# Substitutions in an antibody against a WYL domain-containing protein

A glycine in a target loop has no side chain to offer, yet it meets the antibody directly, backbone to backbone. The target is a WYL domain-containing protein from Bacteroidota, and the binder is an antibody Fv. All structures and effects on binding described here are computed, not measured.

Target sequence: MAAVTPNIQFTLLVKIEGRLREFNFRKRSAQLYDVDTADEKGARFQFNWKEVDGAWEITSLANLPDWIRRNTSSLREKFHEHLL

Starting Fv: VH: QVQLQQSDAELVKPGASVKISCKASGYTFKYAFIHWVKQKPEQGLEWIGYIYVGSGKAKYNEKFKGKATLTADKSSSTAYMQLNSLTSEDSAVYFCKMGLIAYWGQGTTLTVSS VL: DIVMTQSQKFMSTSLGNRVSVTCKASQNVGNDVAWFQQKPGQSPKTLIYSATERASGVPDRFTGSGSGTDFTLTINNVQSEDLAEYFCQQISSGTFTFGGGTKLEIK

Predicted starting complex, target first:
């Protein structure tokens, strides 16, 4: 019988440009997460968060707002704190 | 392209300490997890721990807590593993590696001999 | 700790044959298994991650399969350069543990 991959999900609160933002992570593997977030108007944004060459990066930047694209370092720090 | 260059082989006496270095040539070092692995010829591979370079925080295999101390220097792109209170059981090849699946250093041979 | 067991320590085969290296986890690790190749005198090299995904530059004759507790690395059309030791590793949780290794000999 095929084993079921554990469903691992969590939310990180990241301070970005003076505002706490919720980022919802769903584990796809040890090297890949699906991430979902929303702005203050309720628009939702999704992206893949992948370990590339030893560091975690957003792998698709299409249609992501600047407040996400410019603040990957803050997201990375909170994500890494969670892994520890 | 990332390359990891480890320090040269060490021959040390029991009870001493040693600090093995792992220098990265790569843009992403400050965001990296650097893992350390021990290999003895007949005993296989053991994961020692990792350090997140950005914060300097480390996680250890319980077996190596107190034996190994992991640090990193962002300015020189170098991670370090210090091994304390050395015994013959610490004689091994030690690898650093960047990330979960990424690049391995060439290994550093440690020989603890009286 | 999660124990990773490679039940065969040595395997022998001929060029062109198909071999399978097995690895069993003591508890469910999902798909969080990697396979490494270590040639004599060299550092390990990643072959497979996430149980089934080939790392960049790895020939497609190397395939990974399995999930949960039972994992297999299959080498099709074995070549002389495949002389190596093969290790599995779980990276799911806790201490990231390795299998004991399987040495492949080519006759």
């Amino acid at each position: 019988m095929a084993a079921v991959t554990p469903n691992i999900q969590f939310t990180l609160l990241v301070k970005i440009e003076g505002r706490l933002r919720e980022f919802n992570f769903r584990k796809r593997s040890a090297q890949l997460y699906d991430v979902d977030t929303a702005d203050e108007k309720g628009a939702r944004f999704q992206f893949n968060w992948k370990e590339v060459d030893g560091a975690w990066e957003i792998t698709s930047l299409a249609n992501l707002p600047d407040w996400i694209r410019r603040n990957t370092s803050s997201l990375r720090e909170k994500f890494h704190e969670h892994l520890l | 392209q990332v390359q990891l260059q480890q320090s040269d082989a060490e021959l040390v006496k029991p009870g001493a300490s040693v600090k093995i270095s792992c220098k990265a040539s790569g843009y992403t070092f400050k965001y990296a997890f650097i893992h350390w692995v021990k290999q003895k010829p007949e005993q296989g591979l053991e994961w020692i721990g990792y350090i997140y370079v950005g914060s300097g925080k480390a996680k250890y295999n319980e077996k190596f807590k107190g034996k190994a101390t992991l640090t990193a220097d962002k300015s020189s792109s170098t991670a370090y593993m210090q091994l304390n209170s050395l015994t013959s059981e610490d004689s091994a090849v030690y690898f650093c590696k960047m990330g979960l699946i990424a690049y391995w250093g060439q290994g550093t041979t440690l020989t603890v001999s009286s | 700790d999660i124990v990773m067991t490679q039940s065969q320590k040595f395997m022998s085969t001929s060029l062109g044959n198909r071999v399978s290296v097995t690895c069993k986890a003591s508890q469910n690790v999902g798909n969080d298994v990697a396979w490494f190749q270590q040639k004599p005198g060299q550092s390990p090299k990643t072959l497979i991650y996430s149980a089934t995904e080939r790392a960049s530059g790895v020939p497609d004759r190397f395939t990974g399969s399995g999930s949960g507790t039972d994992f297999t690395l299959t080498i099709n059309n074995v070549q002389s350069e495949d002389l190596a030791e093969y290790f599995c590793q779980q990276i799911s949780s806790g201490t990231f543990t390795f299998g004991g290794g399987t040495k492949l000999e080519i006759k």

H: and L: mark the binder's heavy and light chains, and unprefixed residues belong to the target. Numbering is sequential along each chain rather than following an antibody scheme. Each mutant is compared with the reference, the best design so far.

## L:Asn28 to Leu

In this mutant, the predicted hold on the target is essentially unchanged. The CDR-L1 asparagine hydrogen-bonds to the Val4 backbone, whereas leucine makes no lasting contact, so the bond appears dispensable. Asparagine stays.

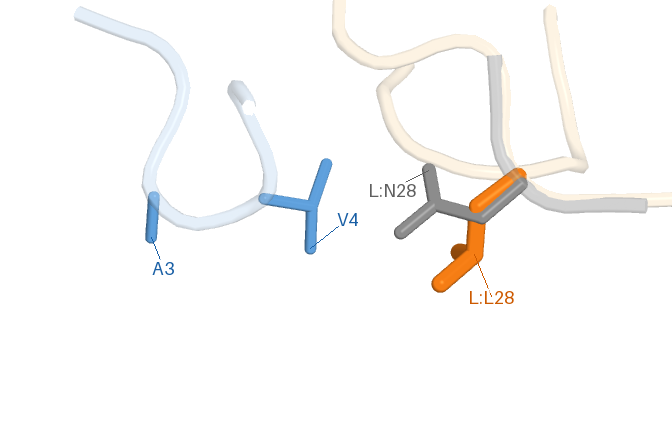
L:Asn28 to Leu near Ala3 and Val4, with the old side chain gray, the new one orange and target residues blue. In every panel, a dashed line is a polar contact in that particular model; the description keeps to bonds found in a majority of the models.

## L:Ile91 to Gln

Tighter binding is computed for this substitution, which enters the reference. In CDR-L3, isoleucine rests against Ala30, while glutamine hydrogen-bonds to Gln31. Pairing the amides may explain the gain, although heavy-chain contacts also shift.

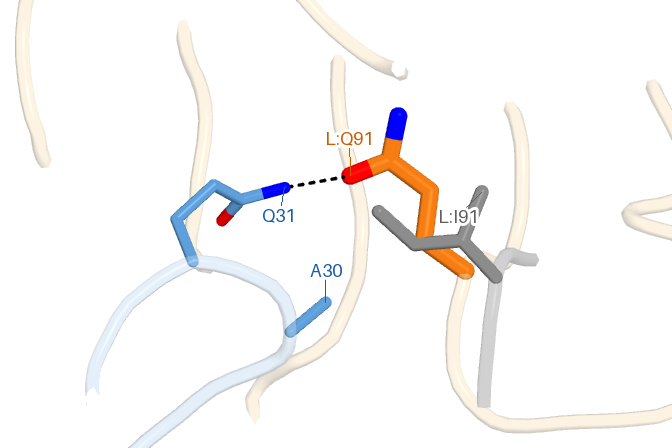
L:Ile91 to Gln beside Ala30 and Gln31.

## H:Tyr52 to Phe

Checked in silico, this looks like a wash. Without its hydroxyl, the CDR-H2 ring loses hydrogen bonds to Glu77 and His80 and contact with Leu84, but still lies against the first two. The hydroxyl seems to add little, and tyrosine stays.

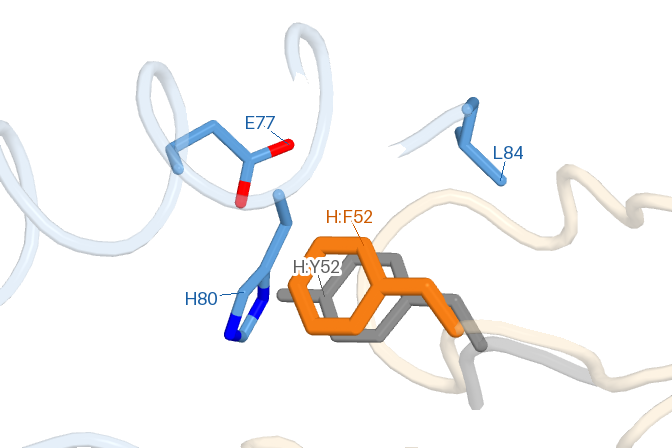
H:Tyr52 to Phe beside Glu77, His80 and Leu84.

## L:Gly30 to Phe

The modelled hold is about the same. Glycine only grazes the target, whereas phenylalanine lies against Thr5 and Pro6, and neighbouring L:Asn31 gains hydrogen bonds to target backbone. Heavy-chain contacts lost at Leu84 may offset these additions. The substitution is not kept.

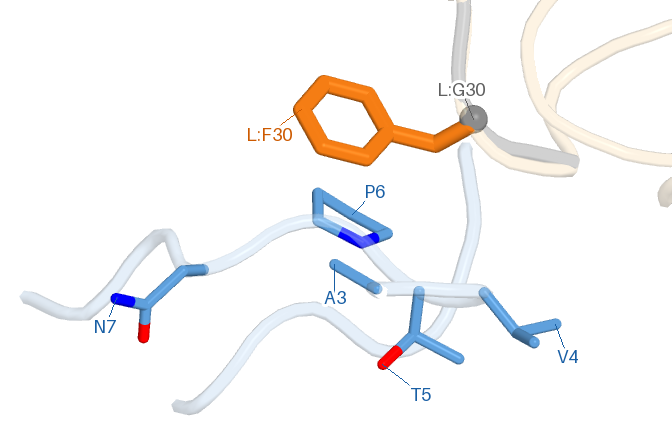
L:Gly30 to Phe along the target segment from Ala3 to Asn7.

## H:Tyr31 to Asp

The computation gives tighter binding, and this mutant becomes the reference. Tyrosine in CDR-H1 leans on the helical Arg76; aspartate keeps that contact and adds a salt bridge. Charge pairing is a plausible contributor, but the side chain also shrinks, and H:Phe33 gains contact with Trp56.

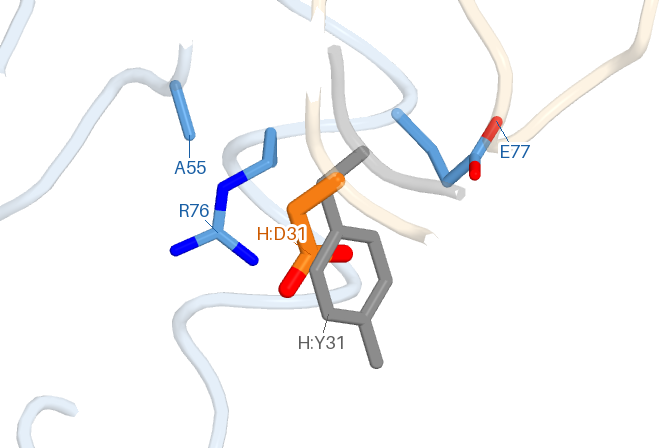
H:Tyr31 to Asp near Ala55, Arg76 and Glu77.

## H:Ile101 to Leu

In silico, this is a downgrade, so isoleucine stays. Both isomers sit against Gln31 from CDR-H3. They branch differently, but the contacts do not explain the loss.

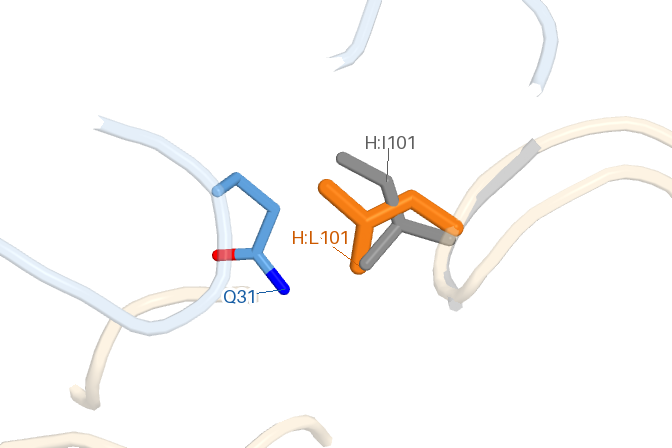
H:Ile101 to Leu beside Gln31.

## H:Tyr27 to Asn

The binder is expected to hold about as well as before. The ring's contact with Asp53 disappears, while H:Thr28 gains a hydrogen bond to that residue's backbone and H:Ala32 meets Gly54. CDR-H1 seems able to compensate, and the reference stands.

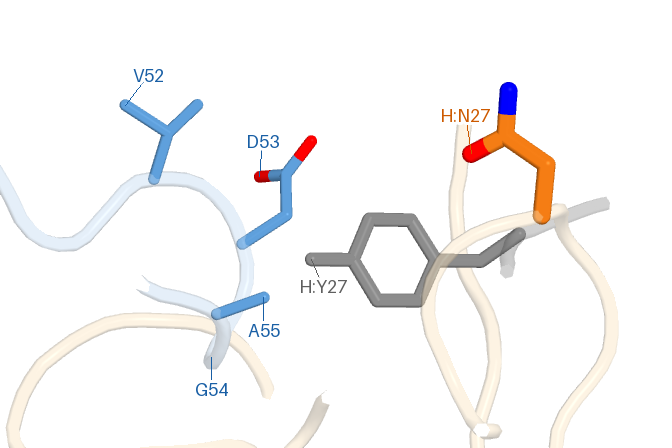
H:Tyr27 to Asn beside Val52, Asp53, Gly54 and Ala55.

## H:Gly99 to Asp with L:Asp32 to Thr

Far weaker binding is computed for this pair, which is dropped. In the reference, H:Gly99 lies close to Glu51 and Gly54, while L:Asp32 forms a salt bridge with Lys27 and a hydrogen bond to the Ala30 backbone. The mutant cannot be placed reliably on the target. Crowding, repulsion from Glu51 or loss of the salt bridge could each be responsible.

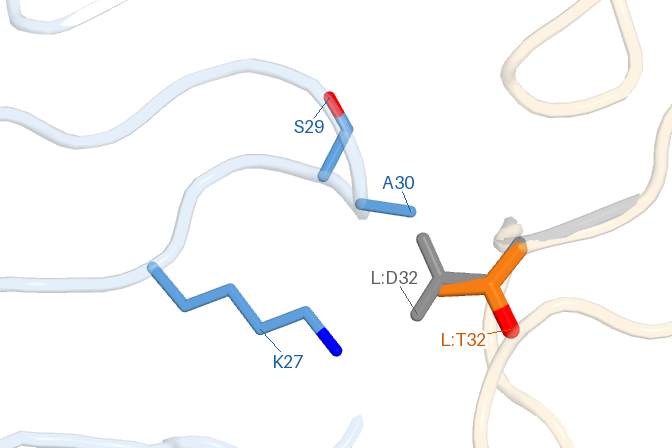
L:Asp32 to Thr near Lys27, Ser29 and Ala30, with the mutant laid onto the reference pose.

## H:Asp31 to Gln

This exchange looks neutral in the model, and aspartate stays. Glutamine touches Arg76 without a salt bridge, while CDR-H2 regains hydrogen bonds to His80 and the Leu83 backbone. Charge alone therefore seems an incomplete explanation for the earlier gain: a polar residue smaller than tyrosine may be enough.

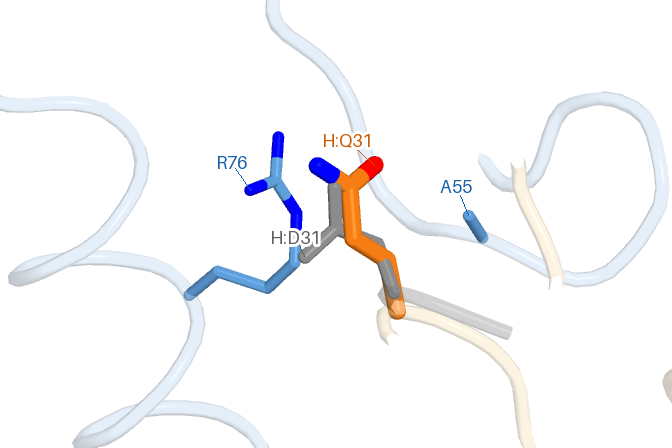
H:Asp31 to Gln near Ala55 and Arg76.

## H:Phe33 to Val with H:Ala102 to Ser

The predicted hold is far stronger, and both substitutions enter the reference. Valine preserves the backbone hydrogen bond to Gly54 but gives up the ring's contacts with Trp56, His80 and Leu83. Serine, like alanine, sits against Asp53. Relief of crowding or a more polar neighbour for that aspartate might help, but the contacts do not explain the gain, and neither substitution can be credited alone.

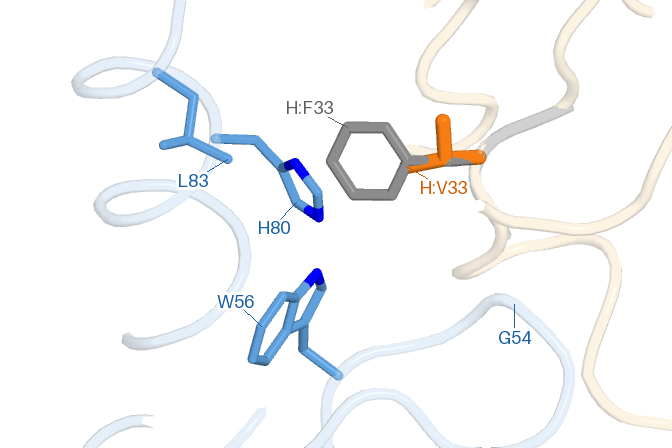
H:Phe33 to Val among Gly54, Trp56, His80 and Leu83.

## H:Ala32 to Leu

Modelling shows a large downgrade, and alanine stays. Alanine merely brushes Gly54 and Ala55, whereas leucine presses on Gly54. Meanwhile Asp53 loses its contact with H:Ser102 and its hydrogen bond to H:Tyr103, suggesting that extra bulk unseats the target loop.

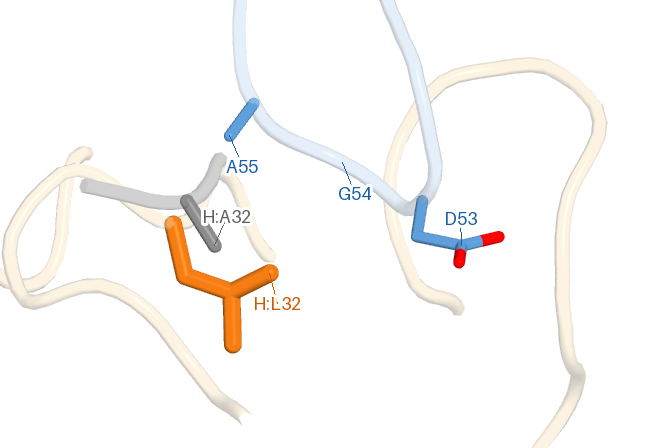
H:Ala32 to Leu beside Asp53, Gly54 and Ala55.

## H:Ile101 to Ser

The computed hold is little changed, and the reference stands. Isoleucine rests on Gln31, while serine only skims Gln31 and Glu51. Since serine is tolerated and leucine is not, this position may be sensitive to shape without needing hydrophobic bulk.

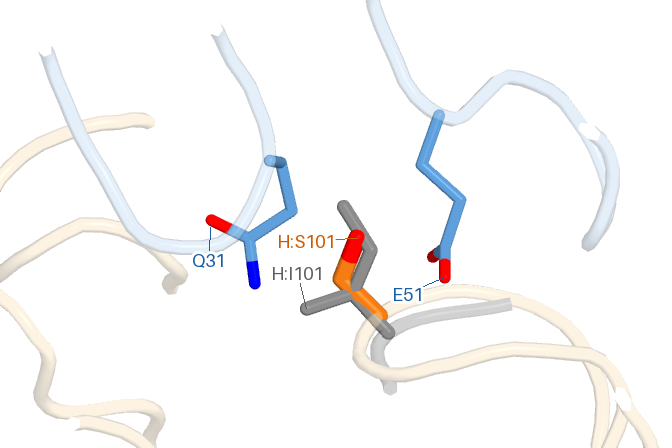
H:Ile101 to Ser near Gln31 and Glu51.

## H:Ala32 to Leu with L:Tyr49 to Ala

Much weaker binding is predicted, and neither substitution is kept. Leucine now only grazes Asp53 and Gly54, and the light-chain framework position brushes Gln31 with either side chain. The H:Asp31 salt bridge and the H:Tyr103 hydrogen bond both disappear. Leucine alone is already very costly, so the effect of removing L:Tyr49 remains unknown.

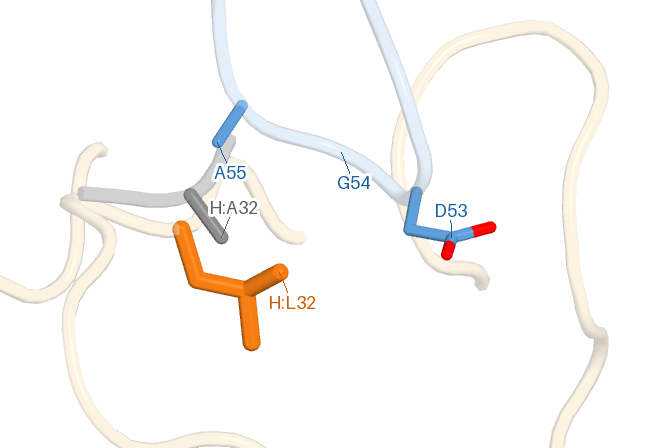
H:Ala32 to Leu in the double mutant, beside Asp53, Gly54 and Ala55.

## H:Tyr52 to Thr

In silico, this looks like a severe downgrade, so tyrosine stays. Its ring now spans Arg76 and His80, whereas threonine reaches only His80, and new contacts elsewhere do not compensate. Given the earlier tolerance of phenylalanine, the helix probably favors a broad aromatic surface over a hydroxyl.

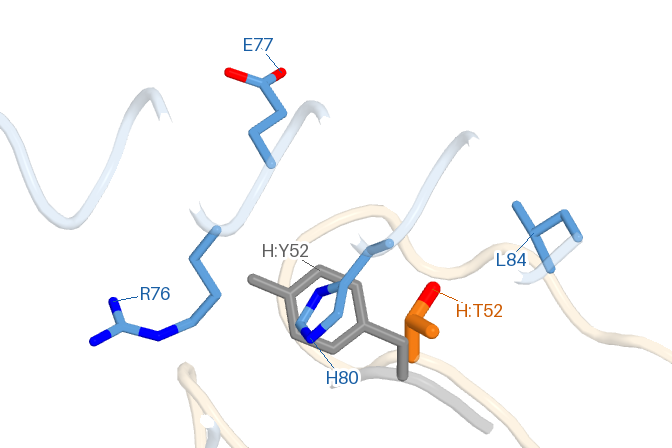
H:Tyr52 to Thr near Arg76, Glu77, His80 and Leu84.

## H:Tyr52 to Phe with H:Gly99 to Tyr

The modelled hold is far weaker, and the pair is dropped. No dependable bound structure emerges to show whether the CDR-H2 ring still meets Arg76 and His80. Phenylalanine alone is tolerated in an earlier background, so suspicion falls on the bulk replacing glycine near Glu51 and Gly54. Both mutants lacking H:Gly99 fare badly, although neither isolates it.

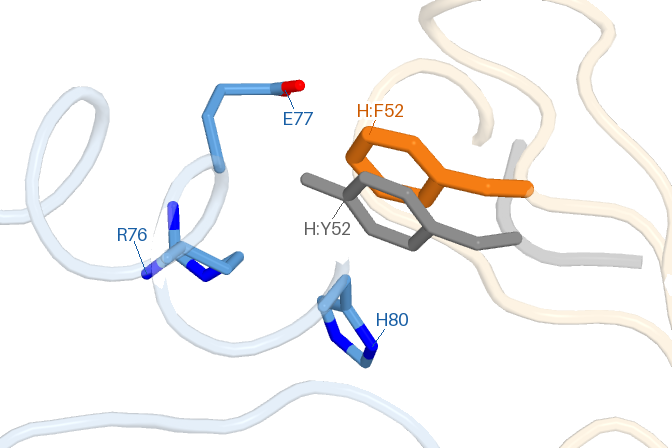
H:Tyr52 to Phe near Arg76, Glu77 and His80, with the mutant laid onto the reference pose.

## L:Asn28 to Val

Computed binding is essentially unaltered, and asparagine stays. Valine settles against Val4, which asparagine now scarcely reaches. As with leucine, a hydrophobic side chain brings no evident benefit here.

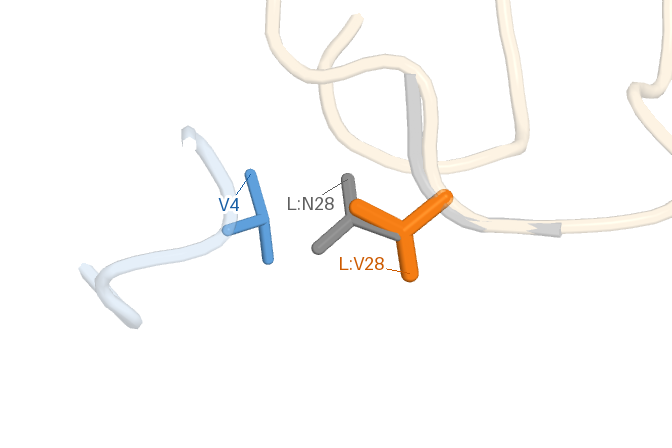
L:Asn28 to Val beside Val4.

## H:Met98 to Ile

The model shows no clear gain or loss, so methionine stays. This CDR-H3 position shifts its contact from Gly54 to Asp53. H:Tyr27 also engages Asp53, perhaps balancing the loss of the H:Ser102 contact and the H:Tyr103 hydrogen bond there.

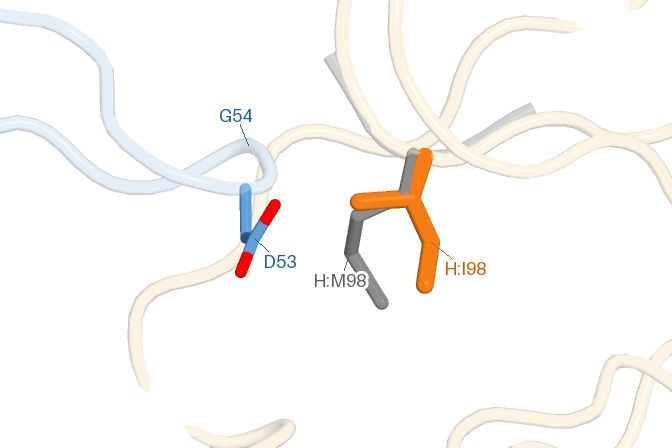
H:Met98 to Ile beside Asp53 and Gly54.

## The resulting design and what the target favors

The best design combines L:Ile91 to Gln, H:Tyr31 to Asp, H:Phe33 to Val and H:Ala102 to Ser. It is predicted to bind far better than the starting Fv, with a confidently modelled interface.

Final Fv: VH: QVQLQQSDAELVKPGASVKISCKASGYTFKDAVIHWVKQKPEQGLEWIGYIYVGSGKAKYNEKFKGKATLTADKSSSTAYMQLNSLTSEDSAVYFCKMGLISYWGQGTTLTVSS VL: DIVMTQSQKFMSTSLGNRVSVTCKASQNVGNDVAWFQQKPGQSPKTLIYSATERASGVPDRFTGSGSGTDFTLTINNVQSEDLAEYFCQQQSSGTFTFGGGTKLEIK

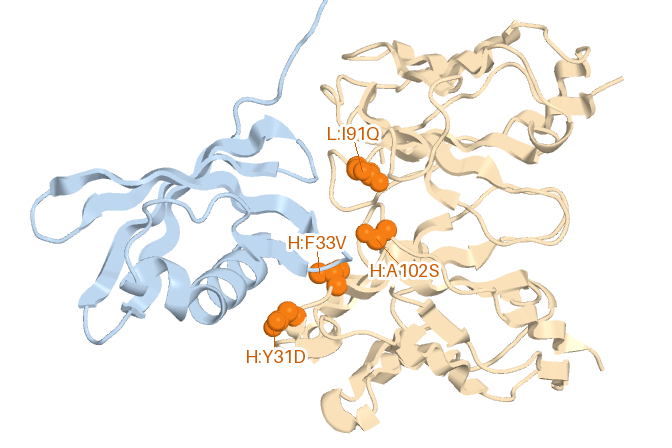
The final complex, with the target pale blue, the binder pale orange and side chains that differ from the start as orange spheres.

Against the target helix, the predictions favor an aromatic ring at H:52 and a polar residue, aspartate or glutamine, at H:31. At the loop containing Asp53 and Gly54, they favor H:Val33 and H:Ser102 as a pair, with the backbone bond to Gly54 intact. On the light chain, they favor glutamine at L:91 as a hydrogen-bond partner for Gln31, with L:Asp32 retained opposite Lys27.

They argue against bulk at H:32, leucine at H:101, loss of the H:52 ring and, less certainly, replacement of H:Gly99. Added hydrophobic side chains in CDR-L1 bring no predicted gain. Overall, the modelled site seems to reward leaving room for its glycine loop more than adding contacts.